The binder, a nanobody, covered a patch of helices and adjoining loops on a HEAT repeat domain-containing protein from Pantoea. The patch offered hydrophobic side chains next to polar and charged ones. Every structure and binding outcome here was a computed prediction, with no affinity measurement behind it.

Target sequence: MQNRVLEKLMLLAIDNAPEVRSAAATGFGEANVKSSRIIDALLQLTDDNSASVRAAAAIALGKLSKT

Starting nanobody: QVQLVESGGGLVQAGGSLRLSCAVSGRTSSIASTGWFRQAPGKEREFVATIHSIFEIPLYADSVKGRFTISRDTAKNMVFLQMNSLKIEDTALYYCAVLLASAGGMSPDEKKYAYWGQGTQVTVSS

Numbering ran sequentially along each chain, with no antibody scheme, and residues are the nanobody's unless marked as the target's. Each step was made from, and compared with, the reference: the best design up to then, initially the starting nanobody.

Step 1, I54M/F55L/G105Y, was a predicted regression from the reference. In CDR2, Ile54 had rested against target Arg37, Asp40, Ala41 and Gln44, and Phe55 against target Met10, Ile14 and Ala41; CDR3 Gly105 had only grazed target Ile14. The variant could not be placed reliably, so its contacts were unknown. Reshaping two hydrophobic side chains while adding a ring may have spoiled the fit.

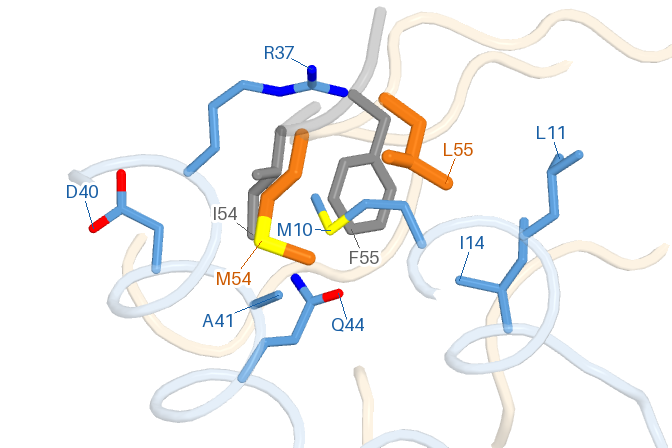
F55L and I54M near target Met10, Ile14, Arg37 and Gln44, with old side chains gray, new ones orange and target residues blue. The close-ups each come from a single predicted structure, whose polar contacts are dashed; only those that persist from model to model count as bonds in the text.

In step 2, the I54W/A101V change seemed to hurt predicted binding. Ile54 and CDR3 Ala101 had both leaned on target Gln44. Enlarging both may have crowded it, though no dependable model of the complex emerged.

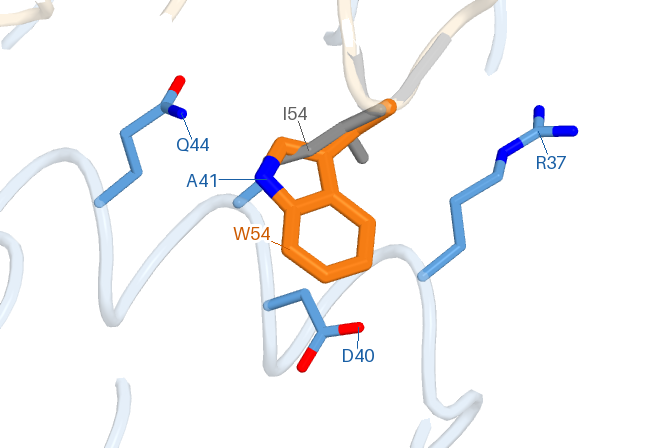
I54W laid onto the earlier design's pose, with target Arg37, Asp40, Ala41 and Gln44.

In step 3, the modelled interface of I54D/S102K was likely worse than the reference's, and its arrangement was uncertain. Aspartate would have replaced a hydrophobic contact with a negative charge near target Asp40, a plausible cost. CDR3 Ser102 had only brushed target Asp47 and Asn49, and the lysine's effect could not be separated.

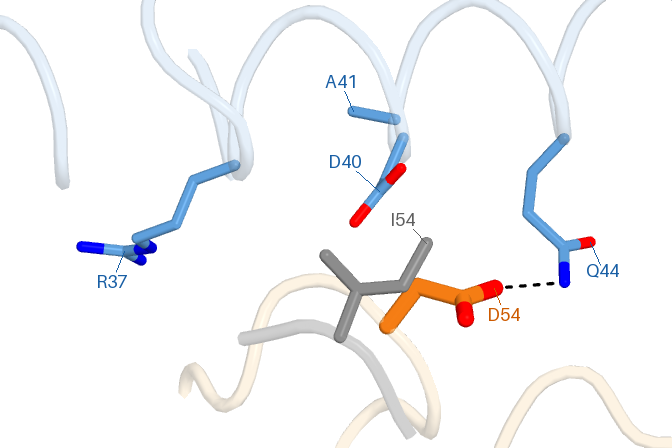
I54D beside target Arg37, Asp40, Ala41 and Gln44.

In step 4, the sequence containing S29N/I31V/A32T was predicted to bind far more tightly and became the reference. All three changes lay in CDR1, by target Gln44. Asn29 made a backbone hydrogen bond to it where serine had hardly reached, Val31 kept isoleucine's backbone bond, and Thr32 turned a glancing contact into packing.

CDR3 gained too: Ala101 met target Asp47, Ala103 formed a backbone hydrogen bond to target Asn49, and Met106 bonded backbone to backbone with target Ile14. Together, the changes appeared to seat the whole nanobody better.

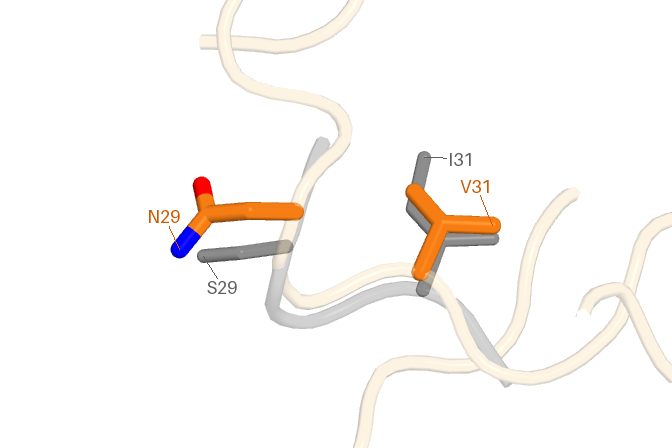
I31V and S29N, with no target residue close enough to be drawn.

In step 5, judged against the reference, A101P/S102R conferred improved predicted binding, and it was carried forward. Pro101 kept alanine's packing on target Gln44 and Asp47, and its ring may have stiffened CDR3. Arg102 took over from Ala103 as the backbone hydrogen bond partner of target Asn49, and Gly104 gained a backbone bond to target Arg21. Arginine's charge might have suited the nearby target aspartates, but no salt bridge was seen.

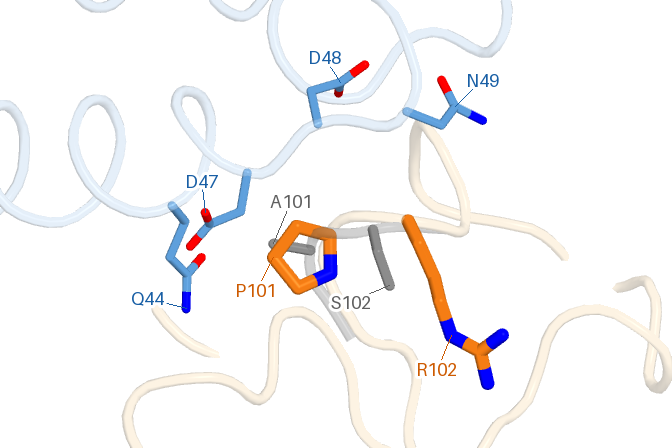
A101P and S102R with target Gln44, Asp47, Asp48 and Asn49.

Step 6, S30V/G104D, was a large predicted regression. CDR1 Ser30 had been marginal to target Gln44, whereas Gly104 had bonded to target Arg21. Aspartate might have been expected to suit an arginine, yet the complex could not be modelled with confidence. Glycine allows backbone shapes and close approaches that other residues resist, which may have mattered more.

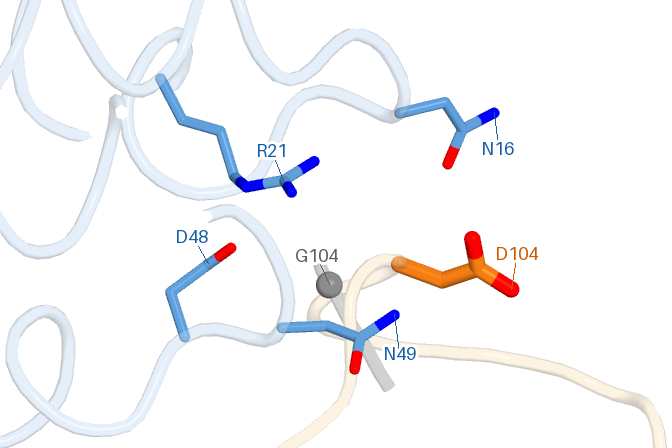
G104D with target Asn16, Arg21, Asp48 and Asn49.

In step 7, the I54F/G105L change seemed to hurt predicted binding badly, leaving no reliable placement. Phenylalanine preserved the hydrophobicity of Ile54 but not its compact, branched shape. Gly105 had skimmed target Ile14, Asp15, Asn16 and Arg21, where leucine may have lacked room.

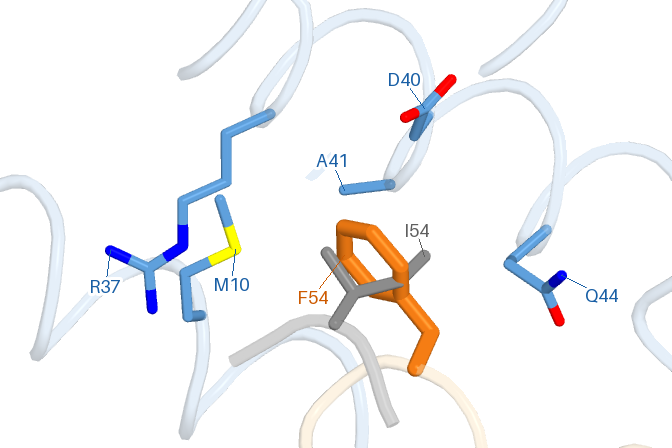
I54F among target Met10, Arg37, Asp40, Ala41 and Gln44.

In step 8, the modelled interface of R102Y/G104N was likely far worse than the reference's. Both replaced residues had made backbone hydrogen bonds, to target Asn49 and Arg21 respectively. Such bonds depend on loop shape, which may have shifted; the variant's pose was too uncertain to tell.

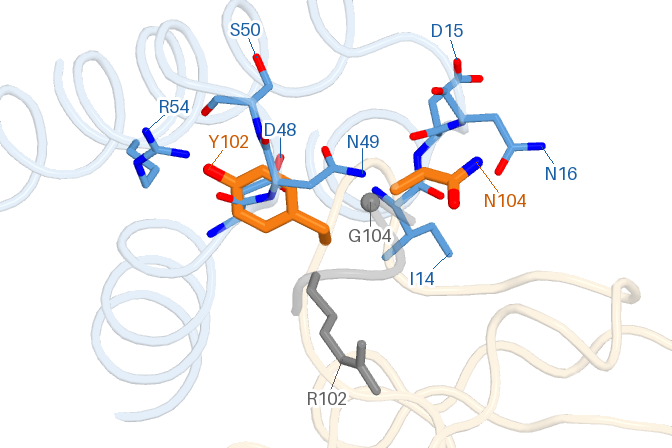
G104N and R102Y laid onto the earlier design's pose, near target Ile14, Asn16, Asp48 and Asn49.

In step 9, the sequence containing H52I/M106Q was predicted to bind far more loosely, with no trustworthy pose. CDR2 His52 and CDR3 Met106 had both pressed on target Ile14, and Met106 had also bonded to its backbone. Losing the ring at one position and turning the other polar probably left that hydrophobic residue less well covered.

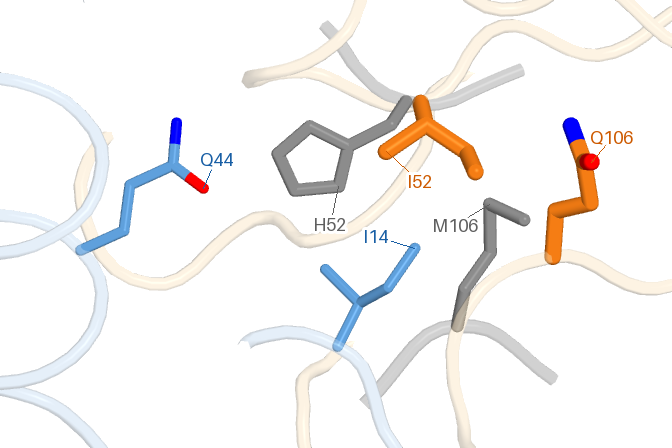
M106Q and H52I with target Ile14 and Gln44.

In step 10, judged against the reference, F55L/G104F conferred greatly diminished predicted binding and no clear placement. Phe55 had spanned target Met10, Ile14, Phe28 and Ala41, a hydrophobic patch that leucine would probably fill less completely. Bulk at position 104, whose glycine had bonded to target Arg21, was an equally plausible cause.

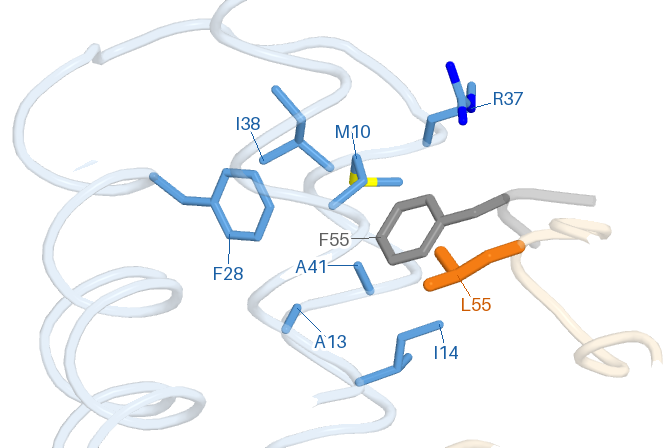
F55L near target Met10, Ile14, Phe28 and Ala41.

Step 11, S30Y/T32E, was a large predicted regression. Tyr30 only grazed target Asp47, much as serine had grazed target Gln44. Glu32 still lay against that glutamine and His52 gained a hydrogen bond to it, but Asn29 and Val31 both lost their backbone bonds there. The larger side chains had apparently displaced CDR1.

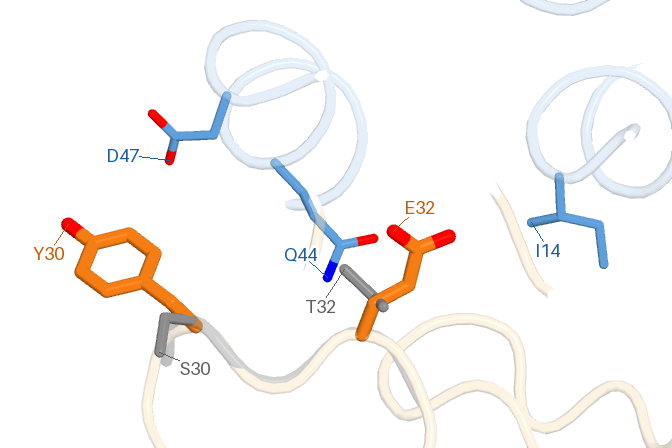
T32E and S30Y with target Ile14, Gln44 and Asp47.

In step 12, the I54N/R102H/G104N change seemed to hurt predicted binding severely, and no credible complex resulted. It put a polar amide where Ile54 had packed around target Ala41, and replaced the residues bonded to target Asn49 and Arg21. Any of the three could have been responsible.

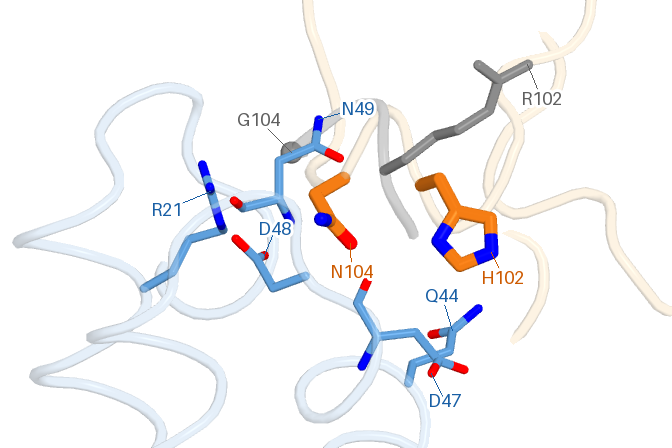
G104N and R102H with target Arg21, Gln44, Asp47, Asp48 and Asn49.

In step 13, the modelled interface of N29T/G105S was likely far worse than the reference's. Ser105 did engage target Ile14, packing against it and hydrogen bonding to its backbone, and Pro101 gained a backbone contact with target Asn49. However, Gly104 lost its bond to target Arg21 and Met106 its bond to target Ile14. In CDR1, Thr29 made no lasting contact and Thr32 came away from target Gln44. The new contacts apparently could not repay losses in two loops.

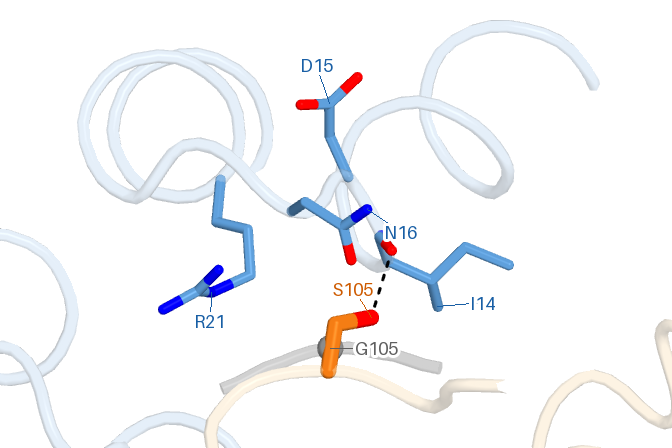
G105S beside target Ile14, Asp15, Asn16 and Arg21.

In step 14, the sequence containing N29D/S33D was predicted to bind more tightly and became the reference. Asp29, similar in shape to asparagine, kept the backbone hydrogen bond to target Gln44. CDR1 position 33 stayed out of steady contact before and after. These contacts did not explain the gain.

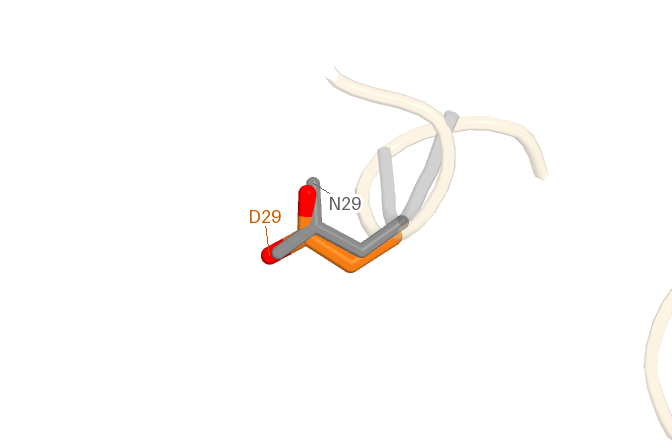
N29D, with no target residue near enough to appear.

In step 15, judged against the reference, S53L/R102N conferred much weaker predicted binding, and the complex was left unresolved. CDR2 Ser53 had sat at the fringe of target Gln44, where leucine may have crowded its neighbours. Replacing Arg102 removed a positive charge and may have disturbed the backbone bond to target Asn49.

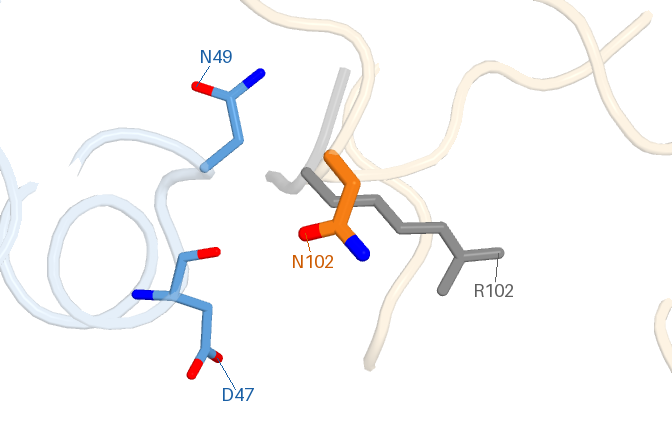
R102N with target Asp47 and Asn49.

Step 16, V31F/G104N, was a large predicted regression without a dependable pose. Val31 had made a backbone hydrogen bond to target Gln44, and Gly104 had by then made such bonds to both target Asn16 and Arg21. An aromatic ring in CDR1, or any side chain at position 104, may have pushed these backbones out of reach.

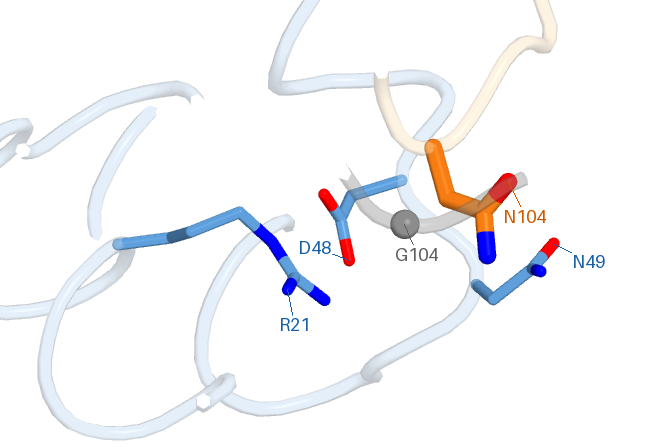
G104N with target Arg21, Asp48 and Asn49.

The best design was that of step 14, which combined the changes of steps 4, 5 and 14: S29D/I31V/A32T/S33D/A101P/S102R. It was predicted to bind far better than the start, with a confidently modelled interface.

Final nanobody: QVQLVESGGGLVQAGGSLRLSCAVSGRTDSVTDTGWFRQAPGKEREFVATIHSIFEIPLYADSVKGRFTISRDTAKNMVFLQMNSLKIEDTALYYCAVLLPRAGGMSPDEKKYAYWGQGTQVTVSS

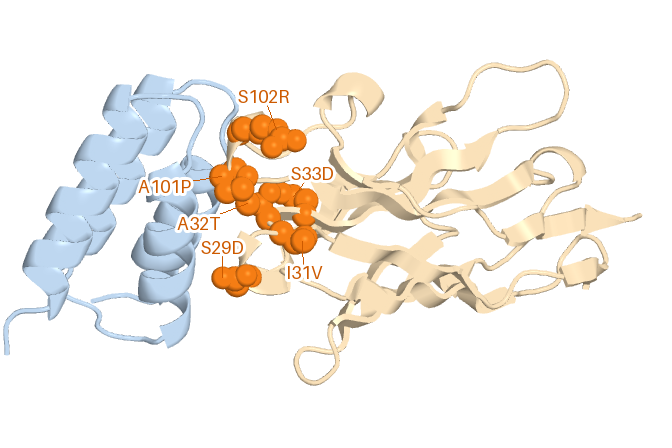
The whole final complex, with the target pale blue, the binder pale orange and side chains that differ from the start as orange spheres.

The predictions favored a binder that combined hydrophobic packing with closely placed loop backbones, though changes always came in groups and single-position preferences remained inferences. Target Gln44 was best met by backbone hydrogen bonds from Asp29 and Val31, with compact Thr32, Ile54 and Pro101 against it. The hydrophobic patch around target Met10, Leu11, Ile14, Phe28 and Ala41 suited aromatic Phe55 and aliphatic Ile54 and Ile57, with His52 and Met106 helping to cover target Ile14. Target Asn16, Arg21 and Asn49 called for CDR3 backbone bonds, supplied by Arg102, Gly104 and Met106.

The predictions disfavored every design that replaced Ile54, shrank Phe55, added a side chain at Gly104 or Gly105, or swapped out Arg102 once it was in place. They also argued against bulk at positions 30 to 32 and 53, and against new contacts gained at the expense of existing backbone hydrogen bonds.